The target was a DUF2511 domain-containing protein from Enterobacterales.

Target sequence: MKVKKVQLLVTFLSMFSFSAVAMPFKTIERESFNGVWPFNTDEVQLQCLDGNPYVMNFDDNKLYALTGLARIKGKTFGALPLDNNNPFWLDNDAAPGLKKTLGDVTKAAFDLCDK

Starting minibinder sequence: GVSIEDLRFFEEEKEKLIAEGKEKGVEIEAELDWDYADDDPNEVEYWIWIGVRAPNGEEYELVLYAKEKELRPKVKEAIERVLKVVNQ

Predicted structure:
Amino acid sequence: MKVKKVQLLVTFLSMFSFSAVAMPFKTIERESFNGVWPFNTDEVQLQCLDGNPYVMNFDDNKLYALTGLARIKGKTFGALPLDNNNPFWLDNDAAPGLKKTLGDVTKAAFDLCDK
Amino acid sequence: GVSIEDLRFFEEEKEKLIAEGKEKGVEIEAELDWDYADDDPNEVEYWIWIGVRAPNGEEYELVLYAKEKELRPKVKEAIERVLKVVNQ
């Protein structure tokens, strides 16, 4: 039956396609970013992993979760929460005790999930 | 574990905060999330997130973490920090 051979070929191609797919990553820079830049570095890598947004800090080589769900899901690969006391996440000078919004970079990271 | 009384406490405090922000033209959102603590899988750790948008369009955030028994004072601390900004 010719159908069995086609089904095996599709399975084999799926394995190859899966291993060839690169994770959606994007390096962004403070100088060219449109929106609020909330980090103490001039460059970071945004990632979408399993539908959730993350940011890599190149100075400490750690991956930080940009949402609560990303933190929960990211435990399996070592993603960390953004700590309110972590200098990586900048204070907002106009609002002492509060932080710069993550909204714009989080949206940018979510946009990678569609690619 | 997560108690219904603590969740209701958060929702009541959130409602008061949003109303006070509205009086000043400030848009406020707040969420409470939780998971098991990294260092103790039998303990719950909470995230208290508050987002603020001022009338001029500027946005601010706060995240505080709390172990199970520290939730209520941490919620009050988060609200106090936000109200300082809202009332300045």

All structures and outcomes described here were predicted computationally, and none was confirmed by experiment.

The first round combined the binder edits W47Q and Y65W. W47, on strand 2, lay against target R71 and I72, while Y65, on strand 3, met target P81 and D83 and hydrogen-bonded to the backbone of L82. On this prediction, the pair would make binding weaker. Q47 held no steady contact and W65 lost the hydrogen bond, and either loss may have mattered. The starting design remained the parent.

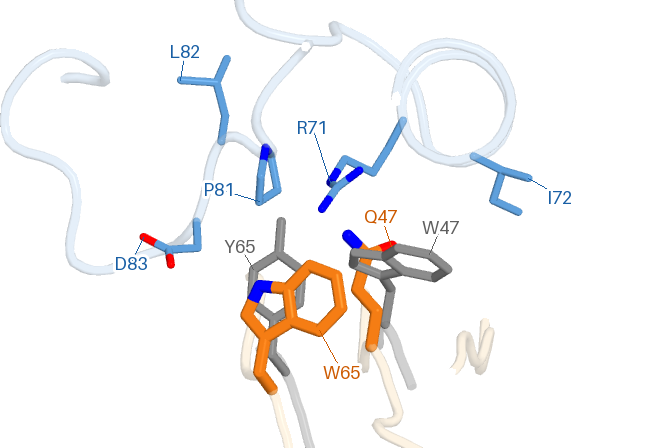
Y65W and W47Q, with old side chains in gray, new ones in orange, and target R71, I72, P81, L82 and D83 in blue. In every panel, a dashed line is a polar contact in that particular model; the discussion ignores those that don't recur across predictions.

Round two paired W47Y with E59T, which replaced a strand 3 glutamate resting on target T101. The variant showed a loss of predicted affinity and was dropped. T59 still reached T101, but Y47 had no lasting contact with the target, making the smaller ring the likelier cause.

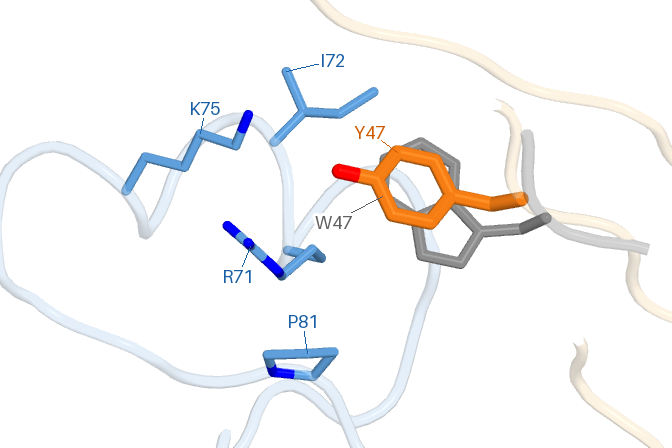
W47Y with target R71, I72, K75 and P81.

In round three, W47Q returned alongside Y60L, at a strand 3 tyrosine lying against target N92, A95 and L98. With these edits, the binder's modelled affinity fell. L60 kept all three neighbours, whereas Q47 only grazed target G68 and R71. Losing the tryptophan surface probably outweighed new contacts from binder E58 to target N92 and binder Y65 to target R71.

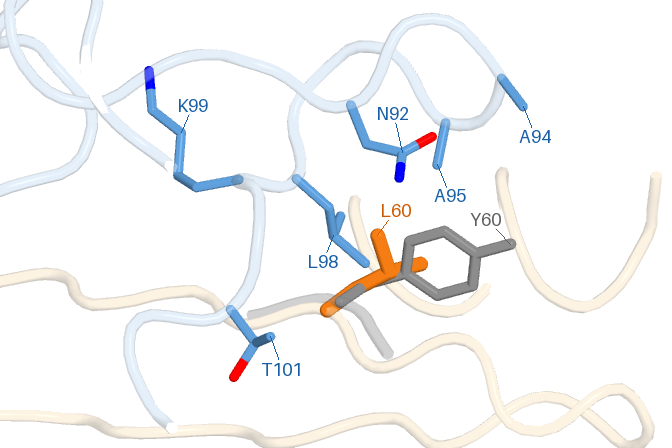
Y60L with target N92, A94, A95 and L98.

Round four joined Y65W to E61S. On strand 3, E61 touched target W89, paired backbones with K99, and hydrogen-bonded to T101 and the backbone of L102. The computed outcome was a less stable complex. S61 retained W89 and the backbone pairing but seemed too short for the other hydrogen bonds. W65 also came away from the target, so the cost could not be assigned to one edit.

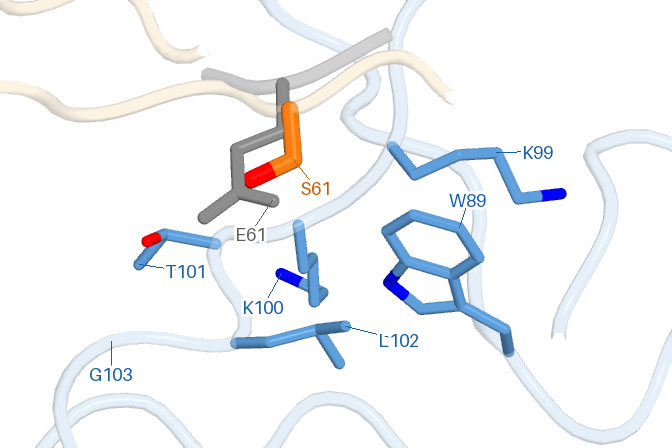
E61S with target W89, K99, T101 and L102.

Round five introduced G21A in helix 1 and G51N in strand 2, where neither glycine had a steady target contact. Here the edits kept predicted binding about level, and the parent was retained. N51 brushed target T101 and binder E61 settled against target L102, additions apparently too small to matter.

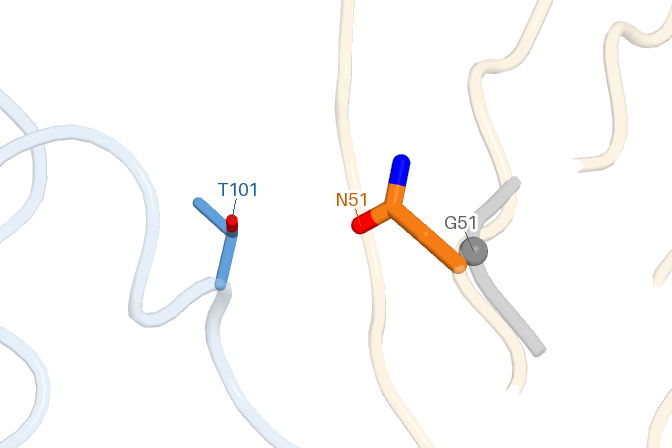
G51N with target T101.

Round six made D35N and V82E. On strand 1, D35 touched target I72 and formed a salt bridge with K75, while V82, in helix 2, grazed target L98. The prediction was for much weaker binding, and the binder could no longer be placed with confidence. Neutralizing the aspartate or charging a possibly buried helix position could have been responsible, but there were no reliable contacts to judge by.

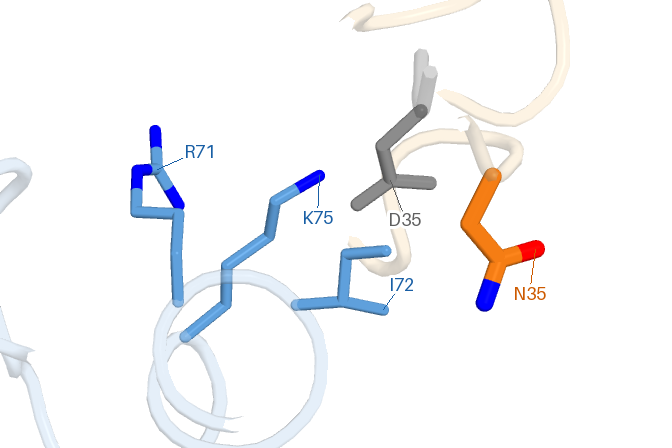
D35N with target R71, I72 and K75.

Round seven brought Y46F, at a strand 2 position without steady target contact, and L62Q, at a strand 3 leucine lying against target N84 and L98. This variant gained predicted affinity and became the parent. F46 remained off the interface and Q62 kept only L98, while binder L64 took up target N84 and binder W47 reached target G68. A polar side chain may have suited the surroundings of N84 better, although an internal effect of F46 could not be excluded.

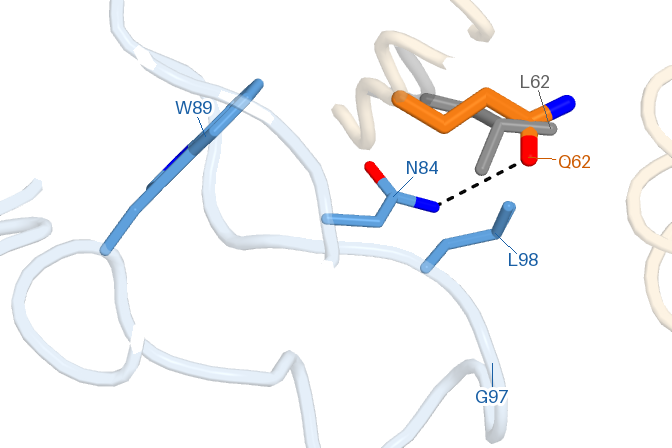
L62Q with target N84, W89, G97 and L98.

In round eight, Q62V replaced that glutamine beside target L98, and E45Q neutralized a strand 2 glutamate salt-bridged to target R71. The modified binder's expected affinity fell sharply. Q45 scarcely reached R71, binder W47 lost target I72, and V62 touched both N84 and L98 of the target, as leucine had. The broken charge pair and the hydrophobic group beside N84 were both plausible causes.

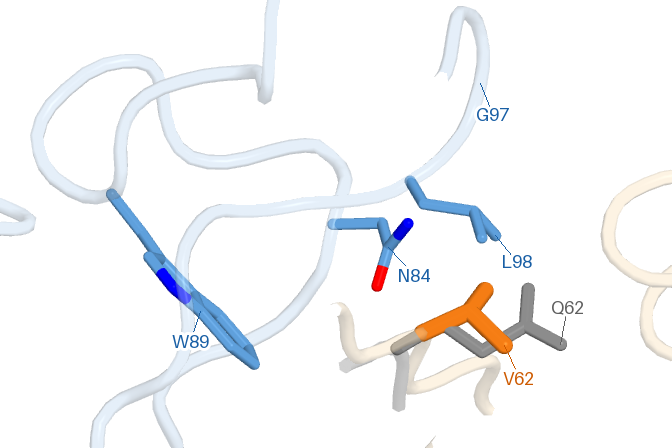
Q62V with target N84, W89, G97 and L98.

Round nine tested W47L and V63T. W47 covered target G68, R71 and I72, while V63, on strand 3, touched target D83 and W89 and made backbone hydrogen bonds with N84. The edits left the modelled complex about as stable as before and were not kept. T63, branched like valine, preserved every contact, but L47 merely skimmed G68. Either threonine compensated or the large ring was dispensable in this setting; the contacts did not settle which.

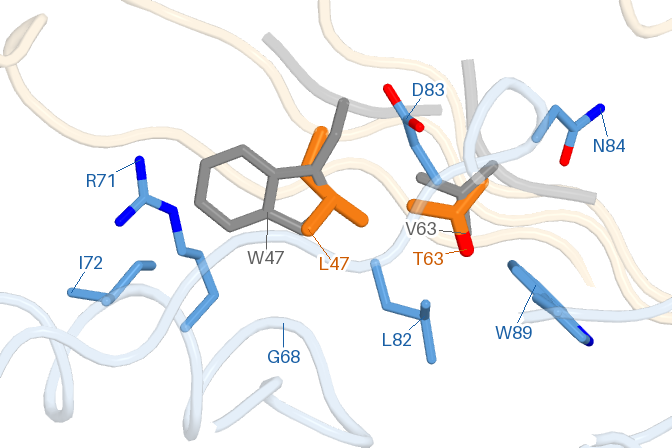
V63T and W47L with target G68, R71, I72, D83, N84 and W89.

Round ten combined E59S and E61Y. E59 touched target T101 and had a backbone hydrogen bond to N92, while E61 held its network with target W89, K99, T101 and L102. Here the edits greatly lowered predicted binding, and no reliable arrangement of the complex emerged. Tyrosine may have been too bulky for the site that glutamate filled, though S59 could have contributed.

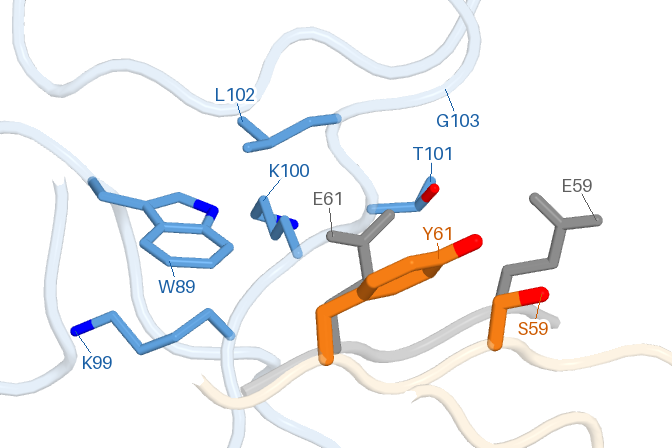
E61Y and E59S with target W89, K99, T101 and L102.

In round eleven, W47H altered the ring over target G68, R71 and I72, and R81S shortened a helix 2 arginine in light contact with target N84, G97 and L98. On this prediction, the edits would weaken binding. H47 kept only G68, and S81 just reached L98, suggesting that the smaller side chains together covered too little of the target.

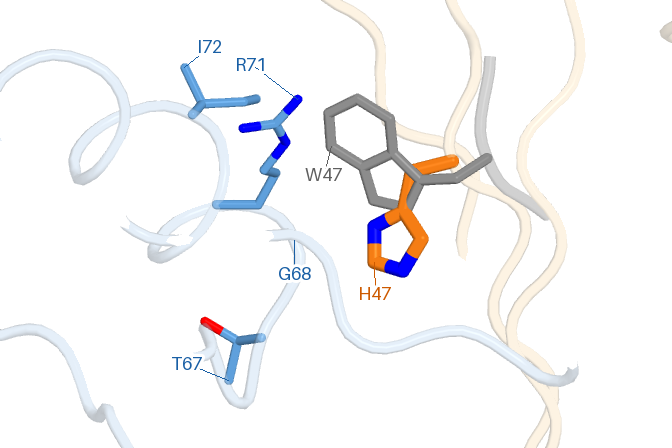
W47H with target T67, G68, R71 and I72.

Round twelve made D33P, at a strand 1 residue grazing target G68, and V63E, at the valine beside target D83, N84 and W89. The variant lost predicted affinity. P33 settled on G68, and E63 kept its backbone bonds but left D83 and formed a salt bridge with target R71. Binder E45 lost its own bridge to R71, and binder W47 shifted from target G68 and I72 to P81. The new charge pair therefore seemed only to displace an existing one.

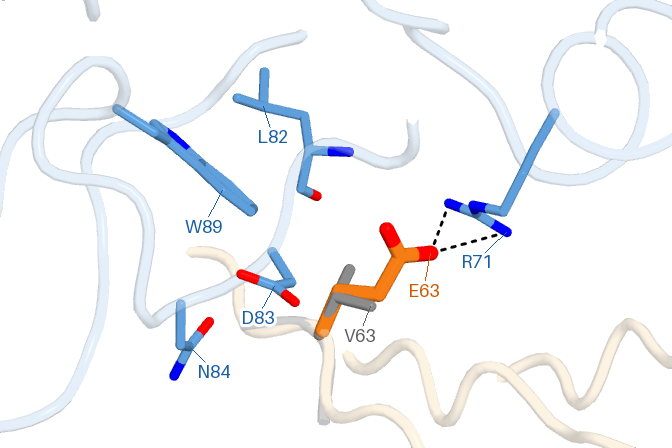
V63E with target R71, D83, N84 and W89.

Round thirteen introduced E23P in helix 1 and G51K in strand 2, both at positions lacking steady target contact. Through these edits the binder's computed affinity rose, and both were carried forward. K51 lightly touched target T101 and G103, binder E61 and R81 gained target L102 and G97 respectively, and binder V85 lost target A95 and L98. Lysine's longer reach may have helped where asparagine had not, but the proline could also have adjusted the fold.

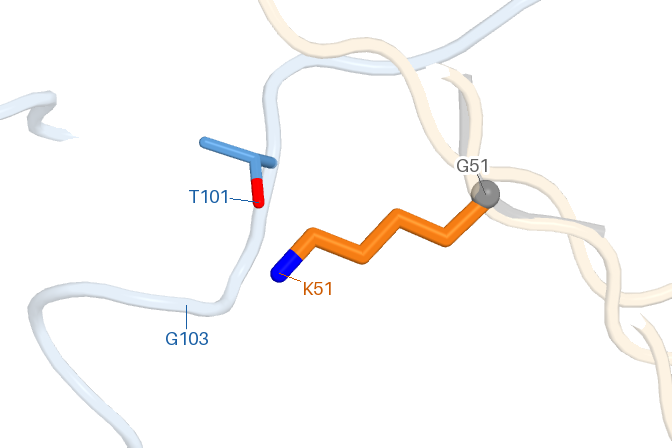
G51K with target T101 and G103.

Round fourteen paired G21V in helix 1 with W34Y in strand 1, and again neither old residue consistently met the target. The predicted outcome was a far more stable complex, making this the new parent. V21 stayed off the interface, Y34 grazed target R71 and I72, and binder V85 regained target A95 and L98, while some contacts nearby were lost. These shifts hardly explained so large a gain, which may have come from better packing within the binder.

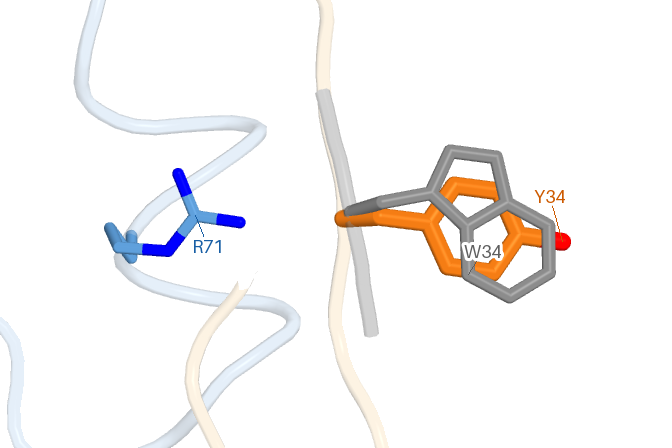
W34Y with target R71.

In round fifteen, E61D shortened the glutamate bonded to target K99, T101 and L102, and L64Y enlarged the strand 3 leucine resting on target N84. Here the edits lowered modelled binding steeply. Yet D61 kept the hydrogen bonds, giving up only its packing against L102, and Y64 added a hydrogen bond to N84. The contacts did not account for the size of the loss, though strain from the shorter acid or crowding by the ring was possible.

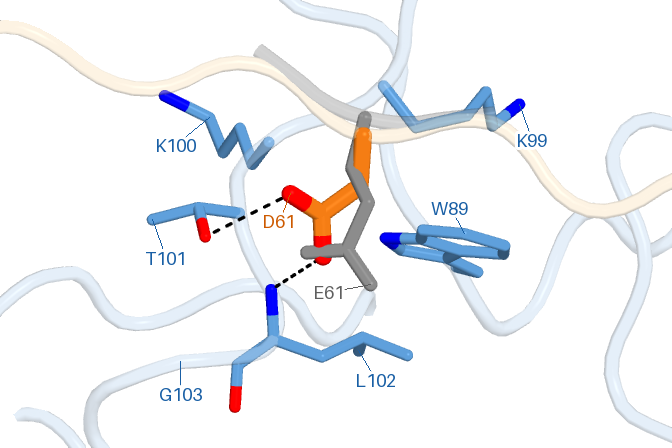
E61D with target W89, K99, T101 and L102.

Round sixteen tested D33Q and Y60H. D33 lay at the fringe of target G68 and R71, and Y60 against target N92, A95 and L98. On this prediction, binding would be little different, so the parent stood. Q33 rested on G68, while H60 hydrogen-bonded to N92 and kept A95 and L98. Histidine appeared able to cover this loop much as tyrosine did.

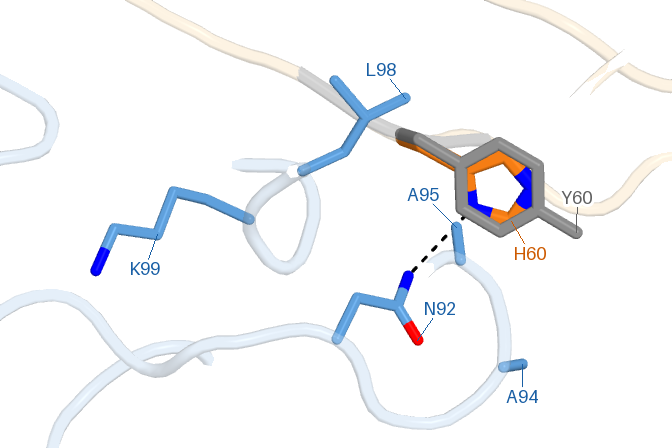
Y60H with target N92, A94, A95 and L98.

Round seventeen combined W47F, at the tryptophan now lying on target R71 and P81, with Q62L, which restored the original leucine beside target L98. The variant suffered a large loss of predicted affinity. F47 kept both neighbours, but L62 again pressed on target N84, binder V63 lost a hydrogen bond to that residue, and binder R81 lost one to the backbone of target G97. As with valine, a hydrophobic residue at binder position 62 may have disturbed this polar patch, though its effect was not isolated.

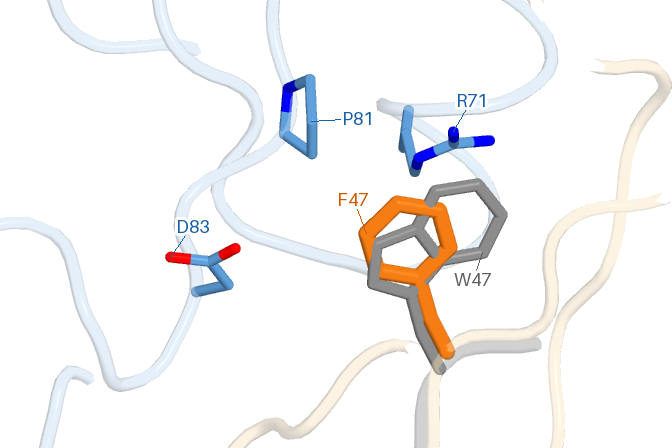
W47F with target R71, P81 and D83.

Round eighteen made W47Y, at the same contact with target R71 and P81, and V63Y, beside target D83, N84 and W89. So modified, the binder fell far below the parent in expected affinity. Y47 exchanged P81 for target I72 and a hydrogen bond to K75, Y63 left D83 and bonded to the backbone of target G68, and binder R81 lost its bond to target G97. The bulk of Y63 may have shifted the binder at a cost the new bonds could not repay.

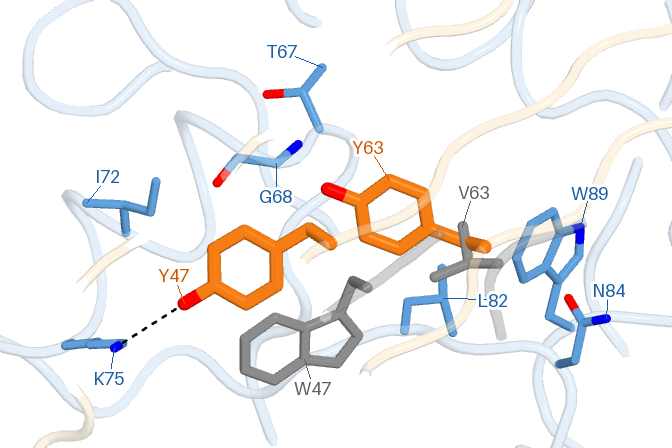
V63Y and W47Y with target G68, I72, K75, N84 and W89.

The best design was that of round fourteen, which carried G21V, E23P, W34Y, Y46F, G51K and L62Q. It had a confidently modelled interface and was predicted to bind far better than the starting design.

Final sequence: GVSIEDLRFFEEEKEKLIAEVKPKGVEIEAELDYDYADDDPNEVEFWIWIKVRAPNGEEYEQVLYAKEKELRPKVKEAIERVLKVVNQ

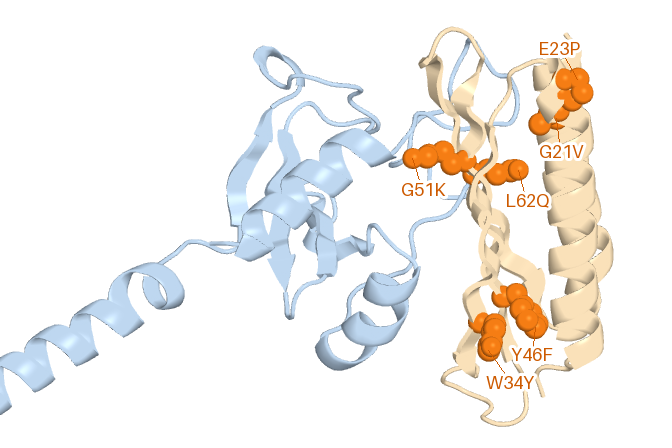
The final complex, with the target in pale blue, the binder in pale orange, and side chains that differ from the start as orange spheres.

Overall, the predictions favored a binder whose strand 3 paired its backbone with target K99 and N84 through positions 61 and 63. Along that strand they preferred glutamate at 61, reaching target T101 and L102, glutamine at 62, and a small branched residue, valine or threonine, at 63 against target W89. Tyrosine or histidine at binder position 60 covered target A95 and L98 together with binder V85, while binder L64 rested on target N84 and binder R81 bonded to target G97. At the target helix, binder D35 and D38 supplied negative charge to K75, and tryptophan was the safest choice at binder position 47, although leucine was tolerated alongside T63.

The predictions disfavored variants that replaced binder E61, put a hydrophobic residue back at 62, placed a charged or bulky one at 63, or neutralized D35 or E45. Because edits always came in pairs, each of these preferences remained an inference. Every predicted gain included an edit away from the interface, while several variants with new hydrogen bonds or a new salt bridge fared worse, suggesting that this target favored preserving the strand 3 backbone contacts and refining the fold around them.